The target is an ASCH domain-containing protein.

Target sequence: MPKRIWFKPDCIKWIREGIKTTTFRNTKRNGVYDVAKGSWFNATPIGLRLKLTPTNLMSGENVINKHYEIEGQFKSPQEFRGWLEKVGLELPTAGWLNEIKVLTRGE

Starting binder sequence: HHHLTEAEIIEIHYRKLMAYAKEVLRLAKEVGSKDLVSETEAIMRRIDRIKEKPGLFDGPLYQFDDRFSQLMDVYHDIEKIRNQ

In silico complex, binder last:
Amino acid sequence: MPKRIWFKPDCIKWIREGIKTTTFRNTKRNGVYDVAKGSWFNATPIGLRLKLTPTNLMSGENVINKHYEIEGQFKSPQEFRGWLEKVGLELPTAGWLNEIKVLTRGE
Amino acid sequence: HHHLTEAEIIEIHYRKLMAYAKEVLRLAKEVGSKDLVSETEAIMRRIDRIKEKPGLFDGPLYQFDDRFSQLMDVYHDIEKIRNQ
Repeated sequence: MPKRIWFKPDCIKWIREGIKTTTFRNTKRNGVYDVAKGSWFNATPIGLRLKLTPTNLMSGENVINKHYEIEGQFKSPQEFRGWLEKVGLELPTAGWLNEIKVLTRGE
Repeated sequence: HHHLTEAEIIEIHYRKLMAYAKEVLRLAKEVGSKDLVSETEAIMRRIDRIKEKPGLFDGPLYQFDDRFSQLMDVYHDIEKIRNQ
């Protein structure tokens, strides 16, 4: 059974547009993942299939300050912080930056 | 037409997720991988932290979904060992 991964709606849009090319997670995410929507026990795949490749272990602060342009459509670290607050996400203190390659874009 | 509170929804998600985590833990022990056991236990501790302080996590359900994604990674690694 294929592995699954979730993103906030803005992130799905940015991935499809080619703006978001990394995802920062608490652990390495390695291999092929189907992007899902809905709760994990009642999830529906959305037709977006990704290959994830772990690249670097780093702090969440470094991701905000140095990688905001590839984590989403952000023009500054401050815009990224504001968006995290808005959508209720907290980055792990340390984690893995994972490169995203779109294998199947879907619709 | 069942109207659940946010706390009741979080509890349902928590219980289902922890039941899955316990099954993954059992399988990790069955294949004899200390690393996968330790990884699963760490995921279970994070699930507990999210449940304990859901008001500090805007989107605790999203955090549960990501923990399930991690558990699927572990399950996949268990299956690799089983199929060797």

Every structure and binding outcome here comes from computation, not from experiment.

## Candidate 1

The starting binder is the first template. Its Tyr62 lies against target Trp6, Phe7, Lys8 and Leu89, hydrogen-bonding to the Trp6 backbone, while Met72 contacts target Met1, Lys3 and Arg4. What does Tyr62Trp + Met72Val do?

Prediction: Computed binding is about unchanged, and the template stays. Trp62 trades the hydrogen bond and Phe7 for contact with target Arg25, Val72 reaches only Met1, and binder Asp73 loses its salt bridge to Lys3. The larger ring may offset these losses.

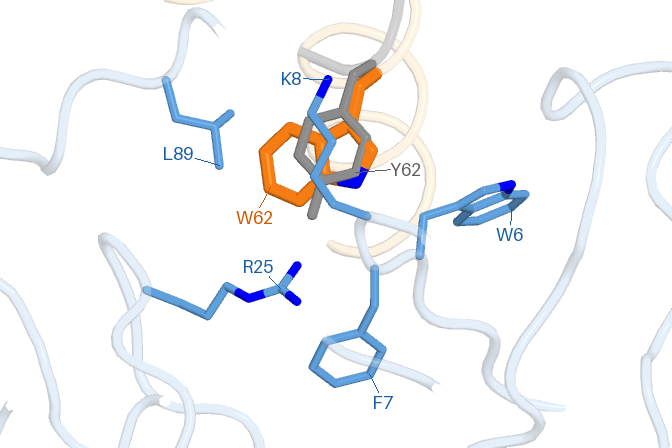
Tyr62Trp beside target Trp6, Phe7, Lys8, Arg25 and Leu89, with the old side chain gray, the new one orange and target residues blue. Each close-up shows one of several predicted models, with close polar atoms joined by dashes; a bond that most other predictions lack is treated as absent in the text.

## Candidate 2

Binder Leu17 rests on target Trp40, Arg67 sits near the like-charged target Arg29, and Met72 meets the target's N-terminus. How does Leu17Arg + Arg67Tyr + Met72Ile fare?

Prediction: The set is predicted to be severely damaging, with no reliable binding arrangement. Replacing a hydrophobic contact with a charge is one possible cause, though no edit is isolated.

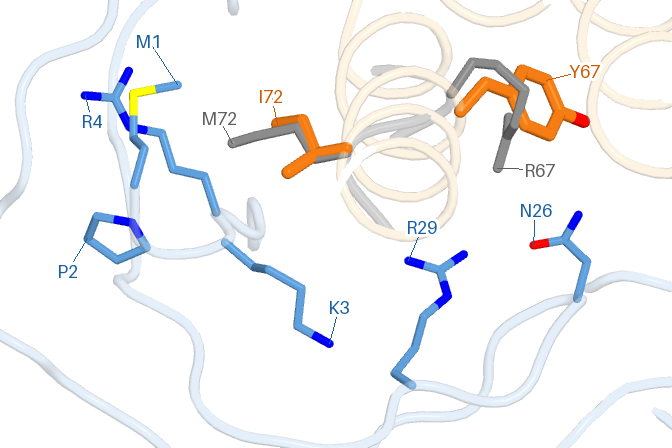
Met72Ile and Arg67Tyr, overlaid on the earlier pose, near target Met1, Lys3, Arg4, Asn26 and Arg29.

## Candidate 3

In the binder's third helix, Asp65 and Ser69 both touch target Trp6 and hydrogen-bond to the target backbone, at Trp40 and Arg4 respectively. What follows from Asp65Pro + Ser69Asp?

Prediction: Predicted affinity is far lower, and the placement becomes uncertain. Proline may distort the helix, and aspartate may suit the serine's site poorly.

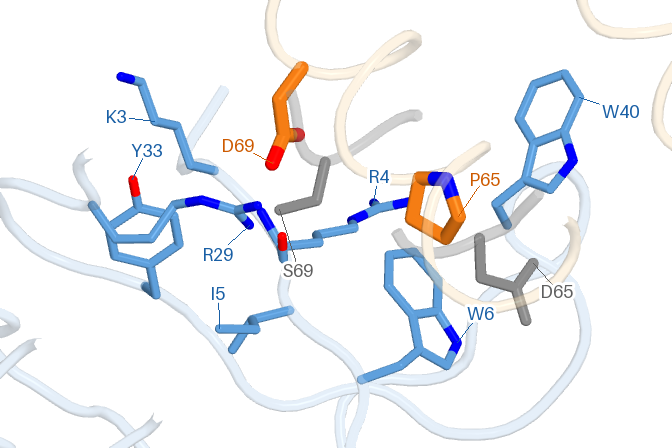
Asp65Pro and Ser69Asp with target Arg4, Trp6, Arg29 and Trp40.

## Candidate 4

His13, in the binder's first helix, leans on target Phe41. What is the effect of His13Glu?

Prediction: Computed binding goes down sharply, leaving no dependable pose. A negative charge is probably a poor partner for this aromatic patch.

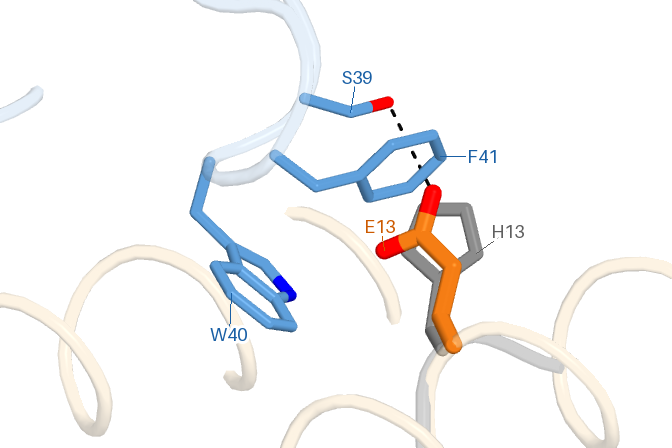
His13Glu next to target Ser39, Trp40 and Phe41.

## Candidate 5

One helical turn along, binder Lys16 lies against target Trp40 and Phe41. How does Lys16Phe compare?

Prediction: This edit is predicted to be very damaging, and no convincing complex forms. Lysine's slender, flexible chain may fit these rings in a way that a rigid phenyl group cannot.

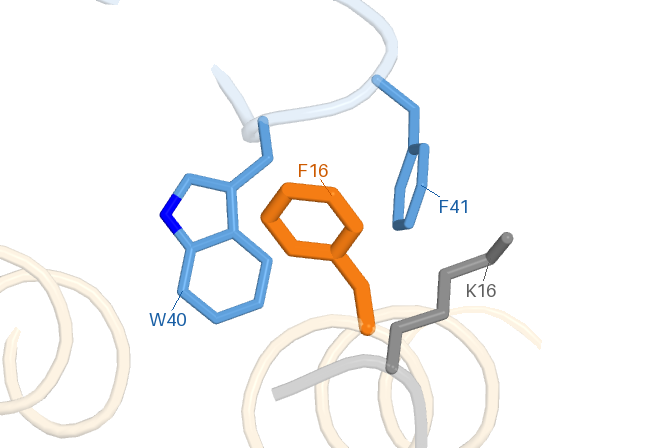
Lys16Phe beside target Trp40 and Phe41.

## Candidate 6

Binder His13 contacts target Phe41, Arg46 grazes target Asn26, and Gln70 hydrogen-bonds to that same asparagine. What comes of His13Tyr + Arg46Ile + Gln70Val?

Prediction: With the binder no longer reliably placed, predicted affinity is much lower. Tyrosine may be too bulky and valine's side chain cannot hydrogen-bond, but the effects cannot be separated.

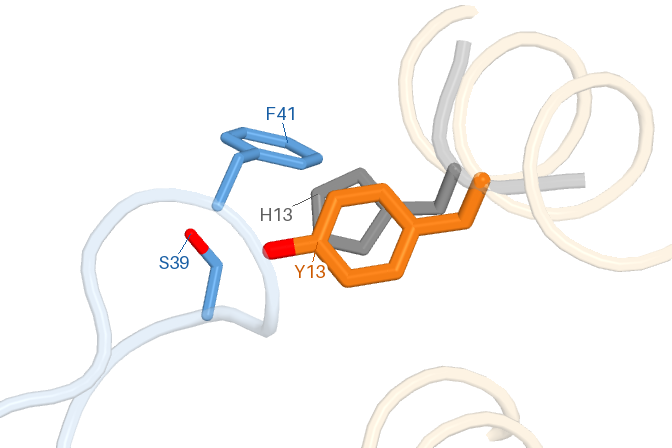
His13Tyr near target Ser39 and Phe41.

## Candidate 7

Binder Gln70 hydrogen-bonds to Asn26 in a target loop. What happens with Gln70His alone?

Prediction: Computed binding goes down steeply. His70 rests on target Thr27 and gives up the Asn26 bond, while binder Ser69 gains one to target Arg29. The lost bond may matter, but the contacts hardly explain so large a drop.

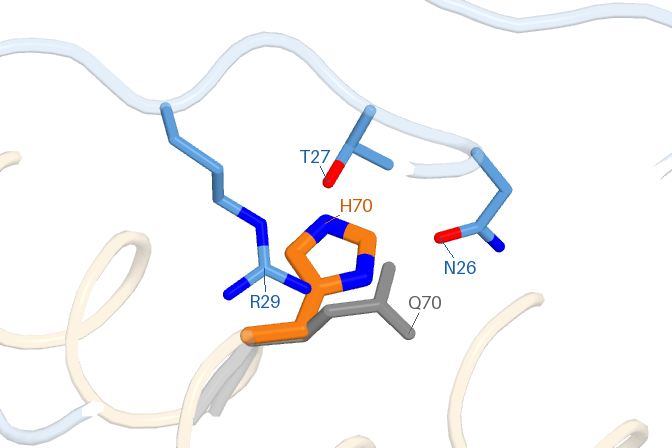
Gln70His with target Asn26, Thr27 and Arg29.

## Candidate 8

Near the start of the binder's third helix, Asp58 touches target Gly88. What does Asp58Ser do?

Prediction: The edit is predicted to be tolerated, without displacing the template. Serine keeps the Gly88 contact, suggesting that the charge is dispensable.

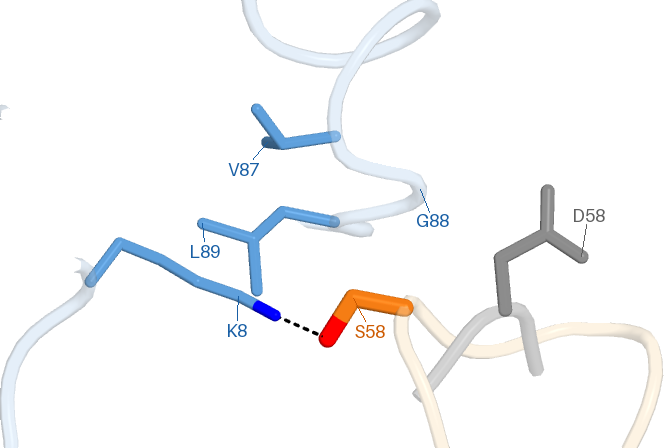
Asp58Ser near target Lys8, Val87, Gly88 and Leu89.

## Candidate 9

Binder His13 sits on target Phe41, and Met72 on target Met1, Lys3 and Arg4. How does His13Asn + Met72Glu fare?

Prediction: Predicted affinity is higher, and this becomes the template. Asn13 hydrogen-bonds to target Trp40. Glu72 forms a salt bridge with Arg4 and a hydrogen bond to its backbone, and binder Phe68 now touches Arg4 too. A small neutral amide and an acid facing a basic segment both plausibly help, but neither is tested alone.

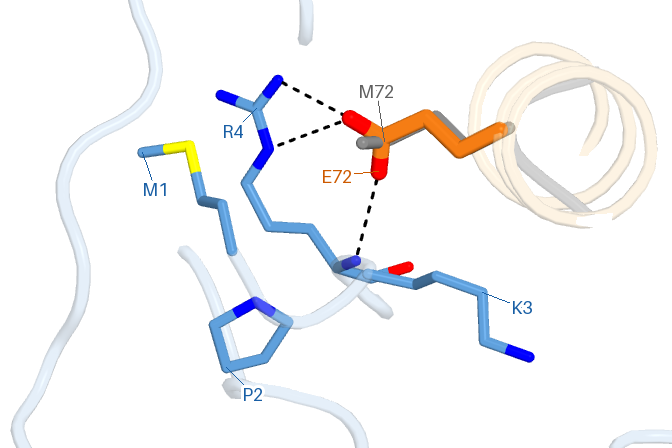
Met72Glu beside target Met1, Pro2, Lys3 and Arg4.

## Candidate 10

Binder Asp65 contacts target Trp6 and Ser39 and hydrogen-bonds to the Trp40 backbone. What is the effect of Asp65Asn?

Prediction: Computed binding goes up, and the template takes on Asn65. It keeps those contacts, rests against Trp40 and adds a hydrogen bond to the target Gly38 backbone, probably because an amide can donate as well as accept. Farther along, binder Ser69 and Asp73 engage target Arg29, and Gln70 reaches target Thr27.

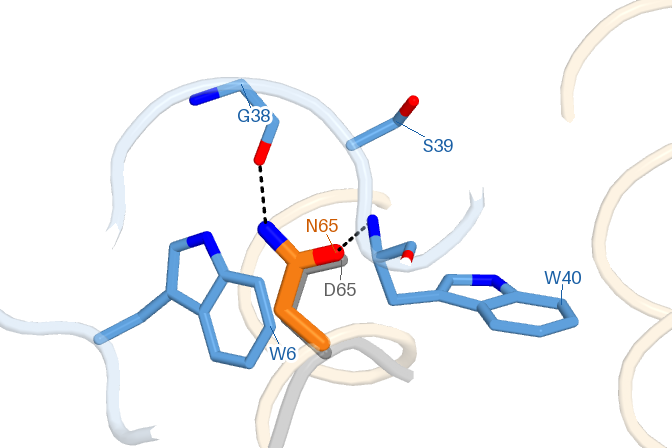
Asp65Asn among target Trp6, Gly38, Ser39 and Trp40.

## Candidate 11

Binder Lys16 touches target Trp40 and Phe41, Phe68 meets target Arg4, Trp6 and Trp40, and Gln70 contacts target Asn26 and Thr27. What follows from Lys16Arg + Phe68Asp + Gln70Lys?

Prediction: The combination is predicted to be highly damaging and yields no trustworthy pose. Losing the ring that contacts both tryptophans is a likely cost, and Lys70 may repel target Arg29, though the blame cannot be assigned.

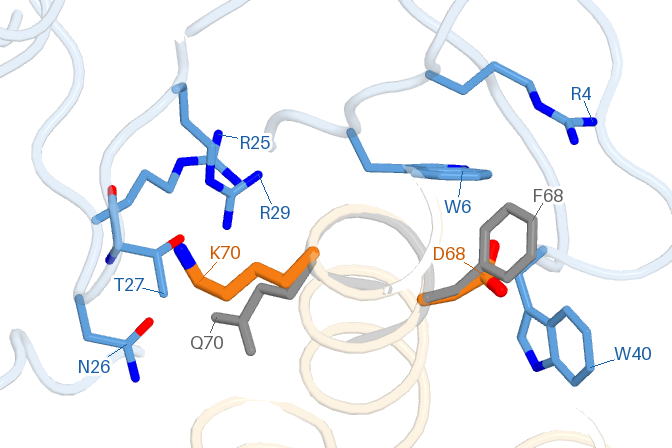
Phe68Asp and Gln70Lys, overlaid on the earlier pose, with target Arg4, Trp6, Asn26, Thr27, Arg29 and Trp40.

## Candidate 12

Binder Pro60 has no stable target contact, whereas Asp66 forms salt bridges with target Arg25 and Arg29. How does Pro60Ala + Asp66Val compare?

Prediction: Predicted affinity is much the same, so the template stands. Ala60 stays uninvolved and Val66 only brushes the arginines. Binder Ser69 gains contact with target Trp6, while Gln70 leaves target Thr27. The salt bridges may contribute little, perhaps because water competes for the charges.

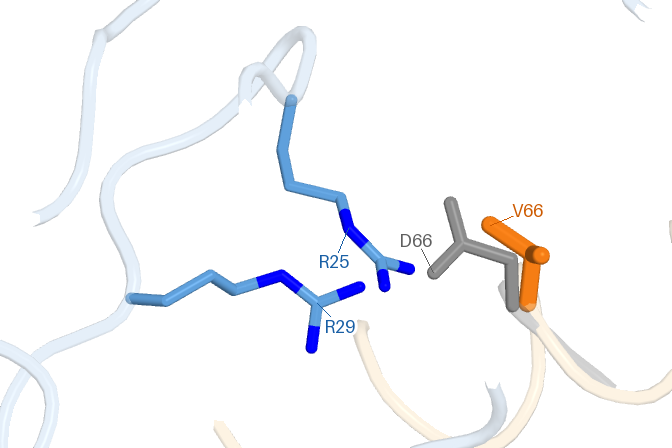
Asp66Val near target Arg25 and Arg29.

## Candidate 13

Binder Tyr62 lies on target Trp6, Phe7, Lys8 and Leu89, and Arg67 skims target Asn26. What comes of Tyr62Glu + Arg67Glu?

Prediction: The pair is predicted to be tolerated, but is not carried forward. Glu62 merely grazes target Gly38 and Ser39, Glu67 has no lasting contact, and binder Asn65 stops resting on target Trp40. The binder appears to shift, and new contacts may compensate: its Phe57 reaches target Val87 and Gly88, and its Asn13 meets target Phe41.

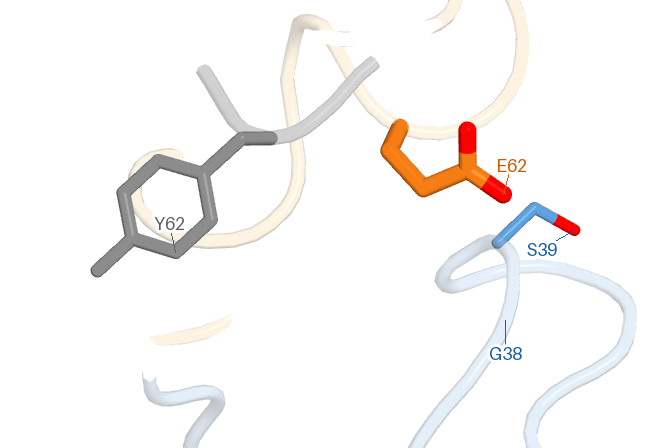
Tyr62Glu with target Gly38 and Ser39, the old binder overlaid on the new pose.

## Candidate 14

Binder Asp73 forms salt bridges with target Lys3 and Arg29 and hydrogen-bonds to target Tyr33. What happens with Asp73Glu?

Prediction: Computed binding goes down, and Asp73 stays. Glu73 keeps the Lys3 and Tyr33 interactions but touches Arg29 without a salt bridge. The longer chain probably positions its charge less well.

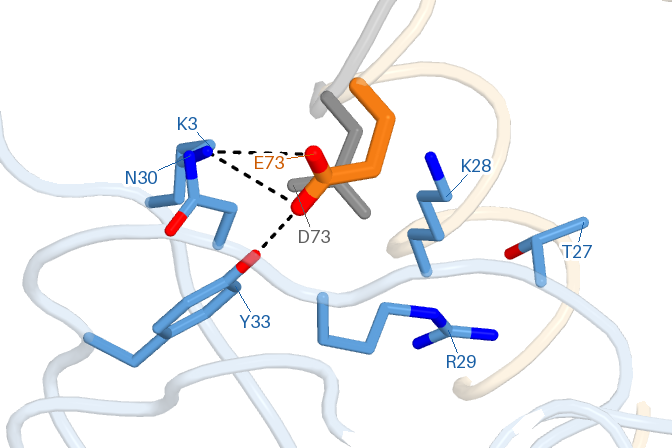
Asp73Glu among target Lys3, Arg29 and Tyr33.

## Candidate 15

Binder Leu56, in a loop, and Pro60 make no persistent target contact, while Gln70 hydrogen-bonds to target Asn26 and touches Thr27. What does Leu56Lys + Pro60Ala + Gln70Glu do?

Prediction: The set is predicted to be advantageous and becomes the template. Lys56 hydrogen-bonds to the target Glu85 backbone and touches Gly88. Glu70 keeps glutamine's contacts and adds a salt bridge to target Arg29, and binder Asp66 settles against target Arg25. Ala60 remains uninvolved, so the new polar contacts are the likelier cause, though their shares are unknown.

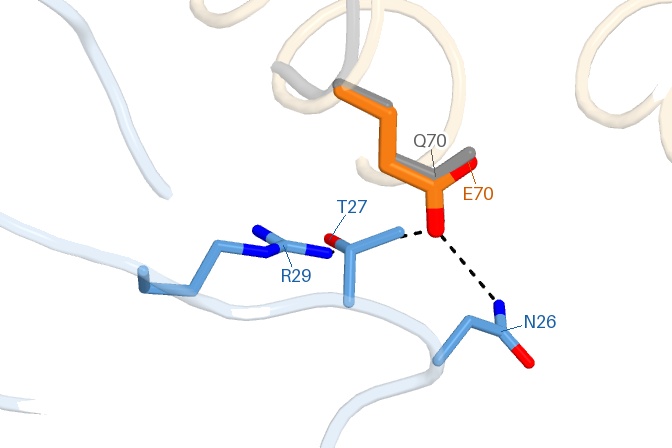
Gln70Glu beside target Asn26, Thr27 and Arg29.

## Candidate 16

Binder Lys56 bonds to the target Glu85 backbone, Arg67 sits near target Arg29, and Ser69 hydrogen-bonds to Arg29 and the target Arg4 backbone. How does Lys56Glu + Arg67Val + Ser69Ile fare?

Prediction: Predicted affinity is far lower, and the template is kept. Glu56 only brushes target Val87 and Gly88, and Val67 has no steady partner. Ile69 presses on target Arg4, Ile5, Trp6 and Arg29 without serine's hydrogen bonds. Binder Tyr62 also loses its bond to the Trp6 backbone, and binder Arg46 and Asp66 lose packing contacts. Crowding at position 69 could be responsible, as could the charge reversal at 56.

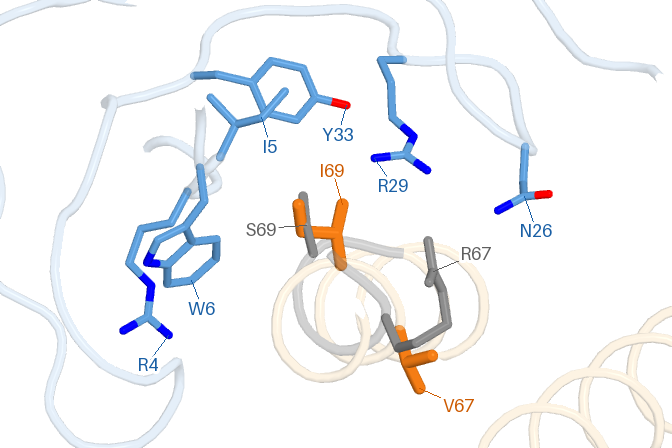
Ser69Ile and Arg67Val with target Arg4, Ile5, Trp6, Asn26 and Arg29.

## What this target wants

The best design is candidate 15, carrying His13Asn + Leu56Lys + Pro60Ala + Asp65Asn + Gln70Glu + Met72Glu. Its interface is modelled with confidence, and its predicted affinity is far higher than the starting binder's.

Final binder sequence: HHHLTEAEIIEINYRKLMAYAKEVLRLAKEVGSKDLVSETEAIMRRIDRIKEKPGKFDGALYQFNDRFSELEDVYHDIEKIRNQ

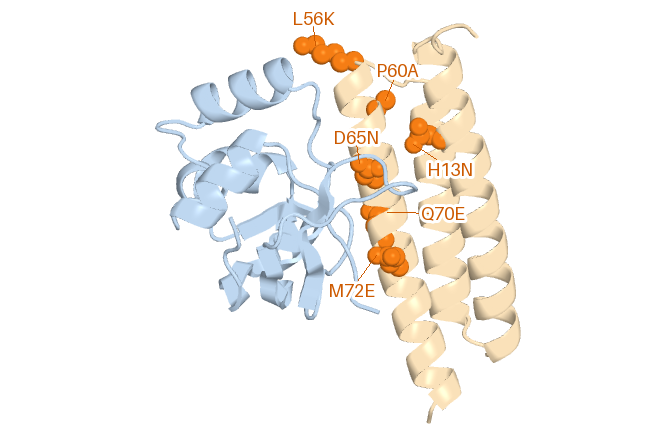
The final complex, with the target pale blue, the binder pale orange and side chains that differ from the start as orange spheres.

Around target Trp6, Trp40 and Phe41, the predictions favor packing from binder Lys16, Leu17 and Phe68, with small neutral amides at 13 and 65. Against target Lys3, Arg4 and Arg29 they favor well-placed acids: glutamate at binder positions 70 and 72, and the shorter aspartate at 73. The preferred design also has a small hydrogen-bonding serine at 69 and a lysine at 56 reaching the target backbone. Binder positions 58, 60, 62 and 66 appear more forgiving, despite the extensive contacts of Tyr62 and Asp66.

The clearest edits to avoid, each predicted to weaken binding on its own, are His13Glu, Lys16Phe, Gln70His and Asp73Glu. Proline at 65, a charge at 17 or 68, and replacements for Ser69 are also suspect, though they appear only alongside other edits.